# Side-chain recognition between a minibinder and a META domain-containing protein

The target was a META domain-containing protein from Glutamicibacter.

Target sequence: MSGSAEGTWGVKQRGEPWLQLAAEGRILGNDGCNRLMGGWRVDGPGVRFEPLASTLMYCEGVDTWLSTAVTALVEDDELVVFDAEGREIGRLPRVAESD

Starting minibinder: SKKKEKKLFEFIRELVKEEIEDILEENPKLKISKKEFEELVEAGAKVVFFHYAGNKKLSKKERKKTMKKLVKKYNKLLRKYLKVPEKYQVRALQ

Computed backbone of the complex, before any changes:
């Protein structure tokens, strides 16, 4: 059984990719370069992302792979992220946060 | 609708505001006025809003031209007020 997708995935640190999936279906995040914002919903065994809005900055040498996220699965303590073609594009560790 | 579009712009404006605040936090030596800050946020919000919600009645060529103009203005302000290196500025083309 997959765990809940709600929560923070990735270390919220400048230059690092992370996503925060809120219970109401909102996403905030950062792809390592830009702030991201959008929505998510449960879709079968995983989640589906709405297209993410970004602040559109360019950062030379930064792999902004999160910007192409379409779906994800929770596997153990990781959010496994996929693009529109179903390719795994990255993983974000679950981060424990105080309530 | 007009109410939905206004709400989207305000959402985008907040996103851009947070990005600029991140830049200022990264560069604590920079000091900009409230007026300069608001000018930056407005210019950035126009870029992002046009990108995601631009006028669909415009041709592809017209949209590209408008976007290029908006990006040029935003990058000019980023350079002027934040001294952001060119390699971190918004680029209209790949």
């Amino acid at each position: 059984m997959s765990g809940s997708a709600e929560g923070t995935w990735g270390v919220k640190q400048r230059g690092e990719p992370w996503l925060q999936l809120a219970a109401e279906g909102r996403i905030l995040g950062n792809d390592g370069c830009n702030r991201l914002m959008g929505g998510w919903r449960v879709d079968g065994p995983g989640v589906r992302f709405e297209p993410l809005a970004s602040t559109l900055m360019y950062c030379e040498g930064v792999d902004t792979w999160l910007s192409t996220a379409v779906t994800a699965l929770v596997e153990d303590d990781e959010l496994v992220v996929f693009d529109a073609e179903g390719r795994e594009i990255g993983r974000l560790p679950r981060v424990a946060e105080s309530d | 609708s007009k109410k939905k579009e206004k709400k989207l712009f305000e959402f985008i404006r907040e996103l851009v505001k947070e990005e600029i605040e991140d830049i200022l936090e990264e560069n604590p030596k920079l000091k900009i006025s409230k007026k300069e800050f608001e000018e930056l946020v407005e210019a950035g919000a126009k870029v992002v809003f046009f990108h995601y919600a631009g006028n669909k009645k415009l041709s592809k060529k017209e949209r590209k031209k408008t976007m290029k103009k908006l990006v040029k203005k935003y990058n000019k302000l980023l350079r002027k007020y934040l001294k952001v290196p060119e390699k971190y500025q918004v680029r209209a083309l790949q």

All structures and binding effects described here were computed, and only experiments could confirm them.

## The C-terminal loop and the helical face

The first mutant carried V90R in the binder's C-terminal loop, where Val90 rested against target Leu56 and Met57. It ranked lower than the starting design, which remained the template for further substitutions. No reliable bound arrangement emerged, but a long, charged arginine probably suited these nonpolar neighbors less well than a compact valine.

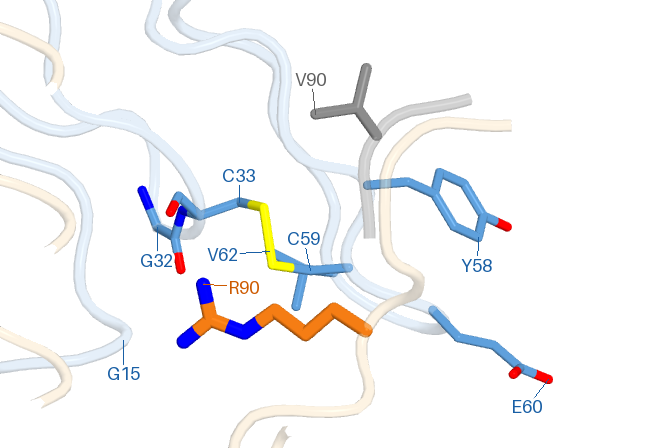
V90R laid onto the starting pose, with the old side chain gray, the new one orange and target residues, including Cys33, Tyr58 and Glu60, blue. The close-ups each come from a single predicted structure, whose polar contacts are dashed; some don't hold up in repeat predictions, and the text doesn't count them.

D22Y and Y52Q were made together. Asp22 in binder helix 1 had touched target Arg14 and formed a salt bridge with Arg35, while Tyr52 in helix 2 lay against target Ala53 and hydrogen-bonded to the Ser54 backbone. The predicted loss was large, and neither substitution was kept. The mutant could not be placed on the target with confidence. Removal of the charge, the aromatic ring or both may have been responsible.

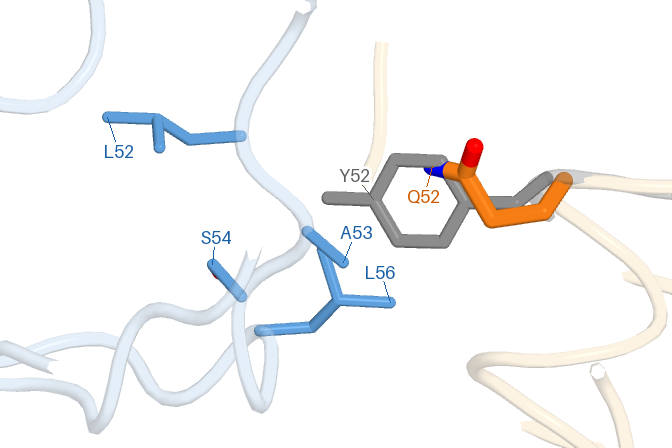
Y52Q overlaid on the starting pose beside target Leu52, Ala53, Ser54 and Leu56.

The next mutant combined F11Q in helix 1 with Q89F in the loop. Binder Phe11 had contacted target Met37, and binder Gln89 had shared a backbone hydrogen bond with target Tyr58. The pair was predicted to improve binding greatly, and this mutant became the template. Gln11 still touched target Met37, while Phe89 lay against target Met57 and the backbone bond to Tyr58 passed to binder Tyr88. Nonpolar contact with methionine or a better-seated loop could explain the gain, although neither substitution was tested alone.

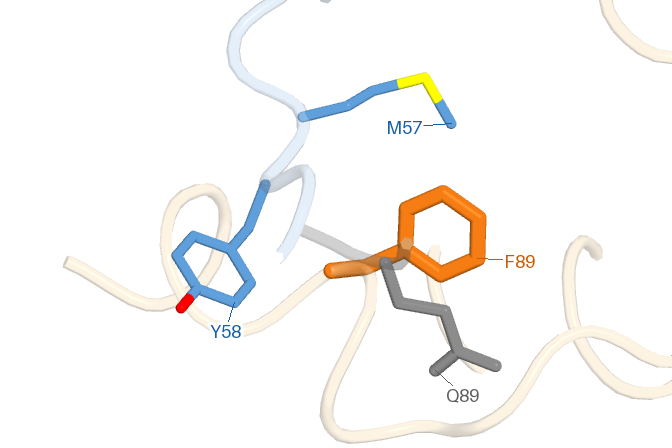
Q89F in the binder loop, with target Met57 and Tyr58.

V16E replaced a helix 1 valine that only grazed target Thr55. Predicted affinity was lower, so valine stayed. Glu16 was just as peripheral, but contacts shifted elsewhere: binder Leu15 reached target Ser54, while binder Ile23 and Tyr52 parted from target Met57 and Leu56, respectively. The charge may have disturbed how the helices sat together.

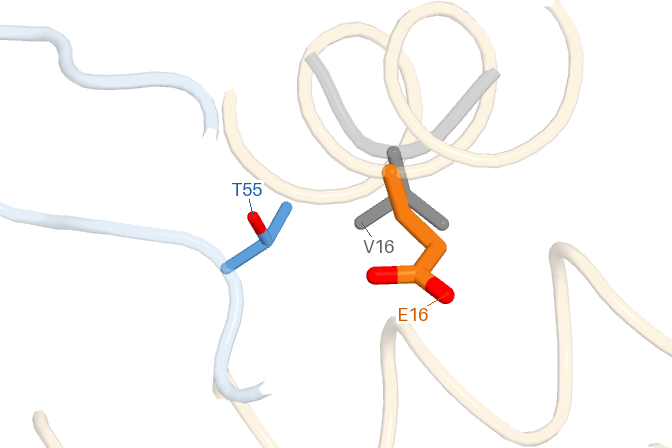
V16E near target Thr55.

## Loop position 88 and the region around target Tyr58

Binder Tyr88, besides pairing its backbone with target Tyr58, leaned on target Cys59. The substitution Y88L left predicted binding essentially unchanged and was not adopted. Leu88 preserved the backbone hydrogen bond and gave up the cysteine contact, which suggested that the aromatic ring contributed little overall.

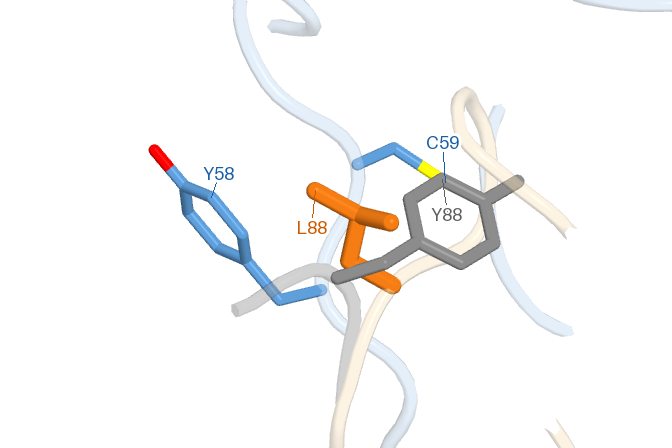
Y88L alongside target Tyr58 and Cys59.

E25D and H51L altered both interface helices. Binder Glu25 had made only marginal contact with target Arg14, and binder His51 had rested on target Leu56. The combination was computed to be strongly unfavorable and was set aside. Without a dependable model of the complex, the cause remained uncertain. Leucine might have failed to match the shape or polarity of histidine, but the shorter acid at position 25 could also have mattered.

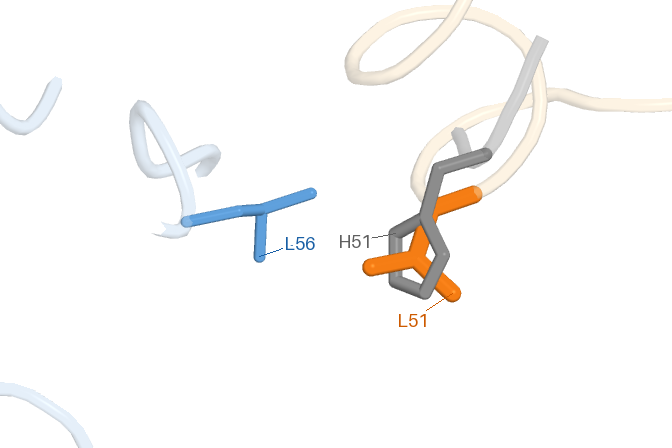
H51L next to target Leu56.

Y88E returned to the loop tyrosine that contacted target Tyr58 and Cys59. This mutant ranked higher and became the new template. Like leucine, Glu88 retained only the backbone bond to Tyr58. Elsewhere, binder Val84 came into contact with target Met57 as binder Glu19 withdrew from it. Because leucine had made no difference, removing the ring was unlikely to be the whole explanation. A water-compatible carboxylate may have favored a slightly different loop position.

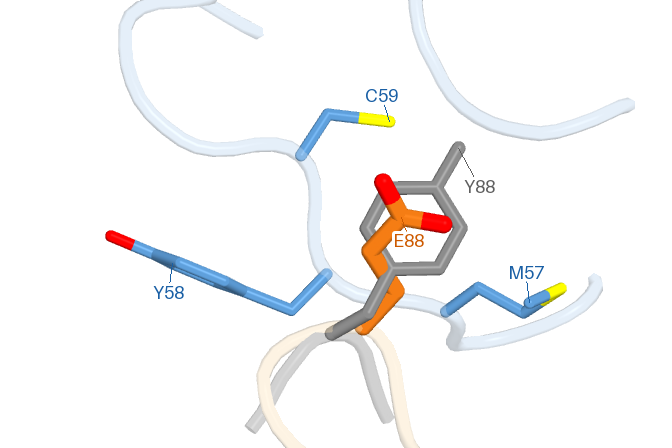
Y88E with target Met57, Tyr58 and Cys59.

## Helix 1 and the target arginines

D22E and E25I changed neighboring acids on the binder. In the current template, Asp22 formed salt bridges with target Arg14 and Arg35, and its backbone hydrogen-bonded to Arg14. Glu25 also paired with Arg14. A large predicted loss followed, and the template was retained. Glu22 kept only the bridge to Arg35 and Ile25 made no persistent target contact, although binder Glu19 now lay against Arg35. Weaker engagement of Arg14 was a plausible cause, to which either substitution could have contributed.

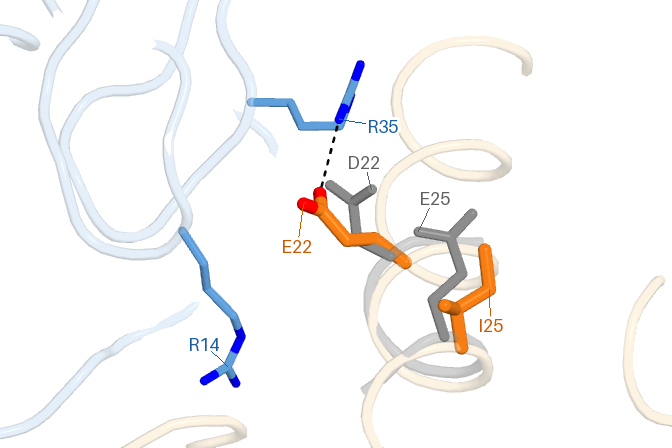
D22E and E25I opposite target Arg14 and Arg35.

Another mutant joined V16S to E18N. Binder Val16 had brushed target Thr55, while binder Glu18 lay along target Arg35 and formed a salt bridge with it. The mutant ranked far lower and was dropped. Ser16 remained peripheral, and Asn18 touched Arg35 without the charge pairing. Binder Leu15 gained contact with target Ser54, and binder Leu78 with target Met57. The missing bridge was not necessarily to blame, since the earlier result with V16E suggested that position 16 tolerated polar residues poorly.

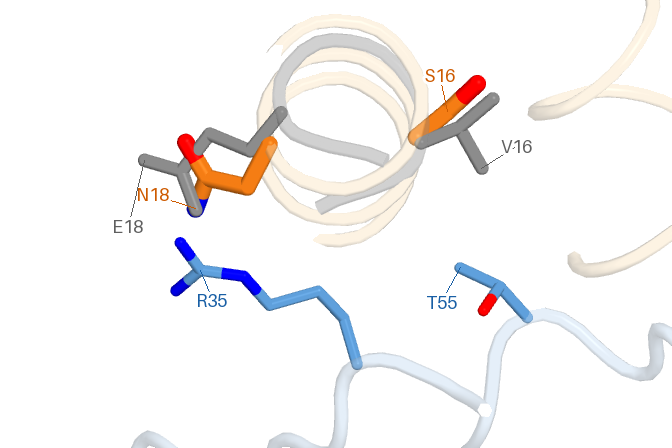
E18N and V16S, shown with target Arg35 and Thr55.

E19Q exchanged an acid for its amide at a binder position that hydrogen-bonded to the backbone of target Arg35 and both touched and hydrogen-bonded to target Thr55. Computed binding was about the same, and the template kept Glu19. Gln19 preserved these interactions and added a hydrogen bond to the backbone of target Cys33. An amide can donate as well as accept hydrogen bonds, but here the added bond brought no evident advantage.

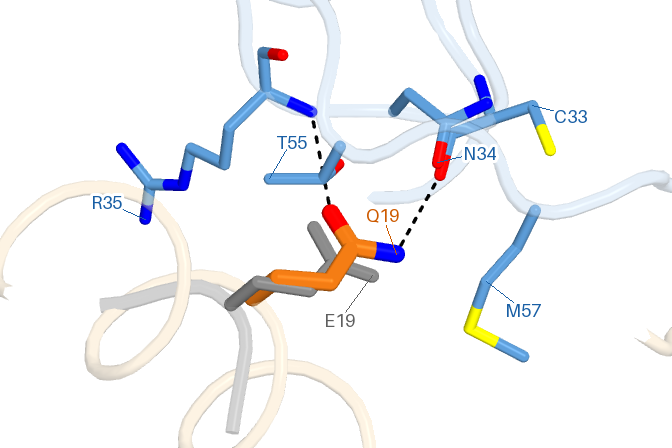
E19Q among target Cys33, Asn34, Arg35, Thr55 and Met57.

## The nonpolar center

Y52V shortened the helix 2 tyrosine, which in this template spread across target Pro51, Leu52 and Ala53 and hydrogen-bonded to the Pro51 backbone. It was predicted to impair binding severely and was not carried forward. Val52 reached only Ala53. Binder Ile12 also lost target Met37, and binder Val84 and Val90 lost target Met57. The ring and hydroxyl probably helped seat the whole binder, an interpretation consistent with the earlier mutant containing Y52Q.

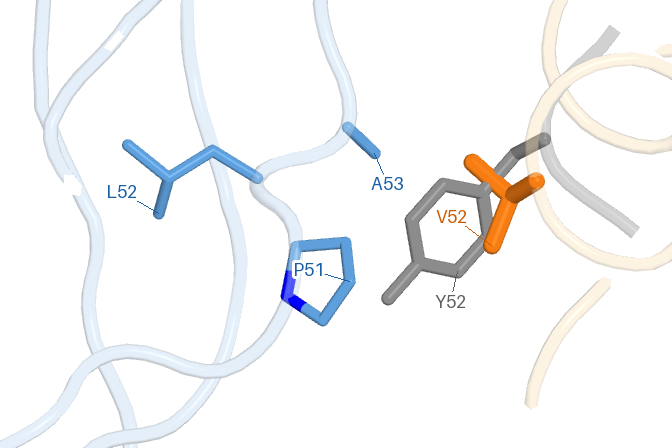
Y52V beside target Pro51, Leu52 and Ala53.

In helix 1, I23W enlarged a side chain that sat against target Met57. The mutant had lower predicted affinity, leaving Ile23 in place. Trp23 scarcely met the methionine, and the salt bridge between binder Glu26 and target Arg14 disappeared. The indole was apparently too bulky for the space that isoleucine filled.

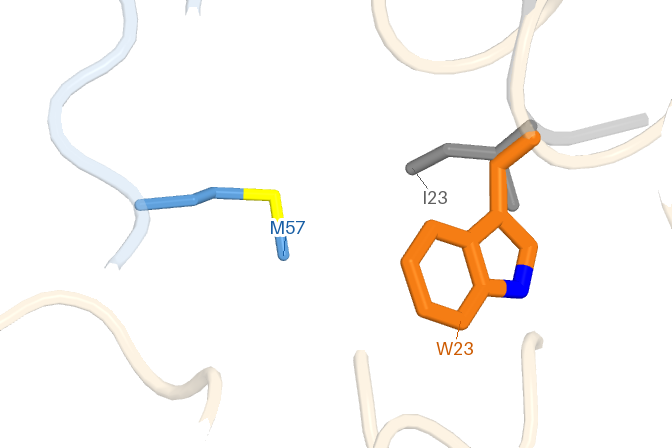
I23W near target Met57.

L15F was paired with L78V. Leu15 in helix 1 had nestled among target Arg35, Leu36, Met37, Ala53 and Thr55, whereas Leu78 in helix 3 only skimmed target Met57. Together they were computed to be highly unfavorable, and both leucines were kept. The modelled complex was too uncertain to assign new contacts. Crowding by a rigid ring at position 15 seemed likely, though an effect of Val78 on the binder's fold could not be excluded.

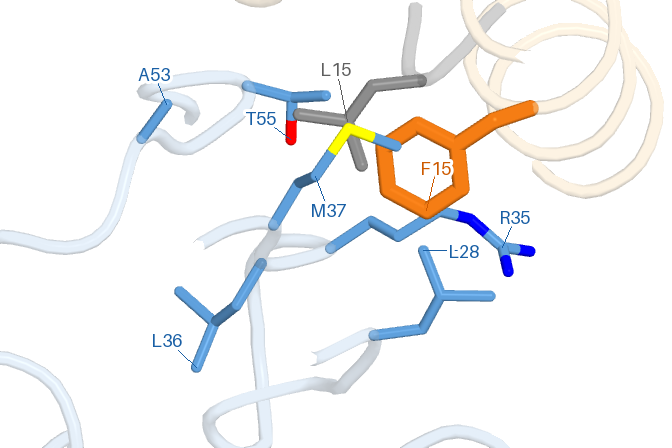
L15F amid target Leu28, Arg35, Leu36, Met37, Ala53 and Thr55.

## Around target Arg35 and the Thr55–Tyr58 segment

E18A and E19Q were then combined. Binder Glu18 had lain against target Arg35 in a salt bridge, and binder Glu19 had hydrogen-bonded to target Thr55 and the Arg35 backbone. The result was a predicted gain, and both substitutions entered the template. Ala18 still touched Arg35, while Gln19 kept the glutamate's contacts and again bonded to the backbone of target Cys33.

Since E19Q alone had been neutral on the same template, the gain pointed to Ala18, by itself or in concert with Gln19. Alanine favors helices far more than asparagine does, which might partly explain the contrast with the mutant containing E18N. The salt bridge at position 18 was evidently dispensable in this setting.

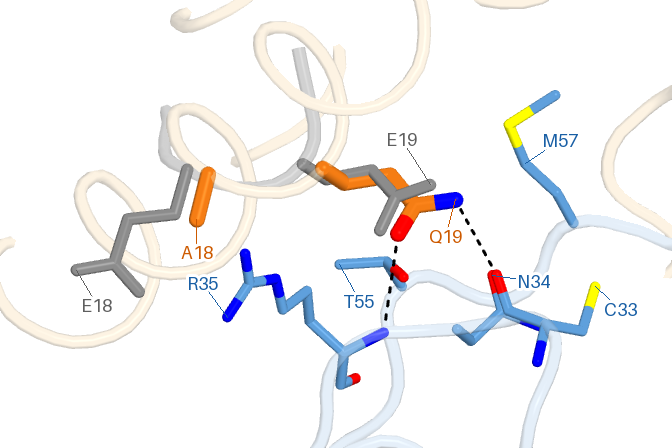
E18A and E19Q with target Cys33, Asn34, Arg35, Thr55 and Met57.

F89L trimmed the loop phenylalanine, which by now made only light contact with target Met57 and Tyr58. Predicted affinity hardly moved, and Phe89 was retained. Leu89 just reached Tyr58, suggesting that this template did not depend on an aromatic ring there.

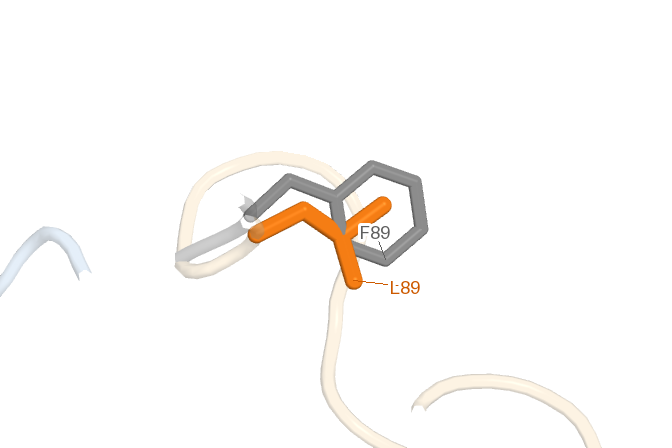
F89L in the binder loop, with no target residue close enough to be drawn.

V47I added a carbon to a helix 2 side chain on the fringe of target Leu56. The mutant ranked lower, so the template stood. Ile47 remained marginal to Leu56. Binder Gln19 gained contact with target Met57, and binder Tyr52 bonded to the backbone of target Ser54, but binder Ile12, Leu15 and Val48 lost their respective contacts with target Met37, Ala53 and Ser54. The extra bulk may have nudged the helices out of their preferred fit.

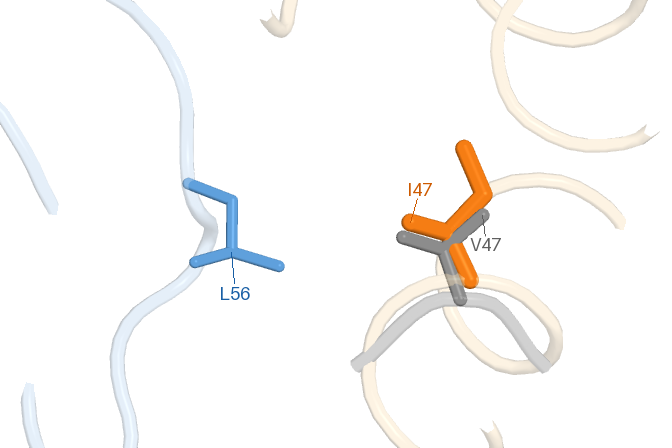
V47I beside target Leu56.

## The interface as a whole

The best design carried F11Q, E18A, E19Q, Y88E and Q89F. It ranked far higher than the starting design, and its interface was predicted with confidence.

Final sequence: SKKKEKKLFEQIRELVKAQIEDILEENPKLKISKKEFEELVEAGAKVVFFHYAGNKKLSKKERKKTMKKLVKKYNKLLRKYLKVPEKEFVRALQ

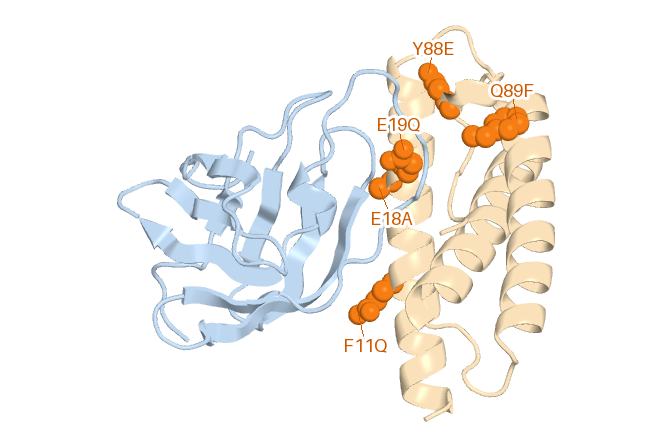
The whole final complex, with the target pale blue, the binder pale orange and the side chains that differ from the start as orange spheres.

The predictions favored a closely fitted nonpolar center. Binder Leu15 sat between the target's Arg35–Met37 strand and its Ala53 and Thr55, with binder Gln11 and Ile12 covering Met37. Binder Val48, His51, Val90 and Ala92 surrounded target Leu56, and binder Ile23, Val84 and Val90 met target Met57. At binder position 52, the preferred residue was tyrosine, able to span target Pro51 to Ala53 and hydrogen-bond to the backbone.

Around this center, the models favored acids at binder positions 22 and 26, facing target Arg35 and Arg14, and a small alanine at 18 beside a hydrogen-bonding glutamine at 19. The binder loop attached through the backbones of Glu88 and Arg91 to target Tyr58 and Leu56, while its Lys87 paired with target Glu60. Glutamate was preferred at position 88, and either phenylalanine or leucine served at 89.

The predictions argued against added bulk at binder positions 23 and 47, a charged residue in place of Val16 or Val90, and a small side chain at 52. Less directly, the paired substitutions cautioned against enlarging Leu15, replacing His51 or altering the acids at 22 and 25.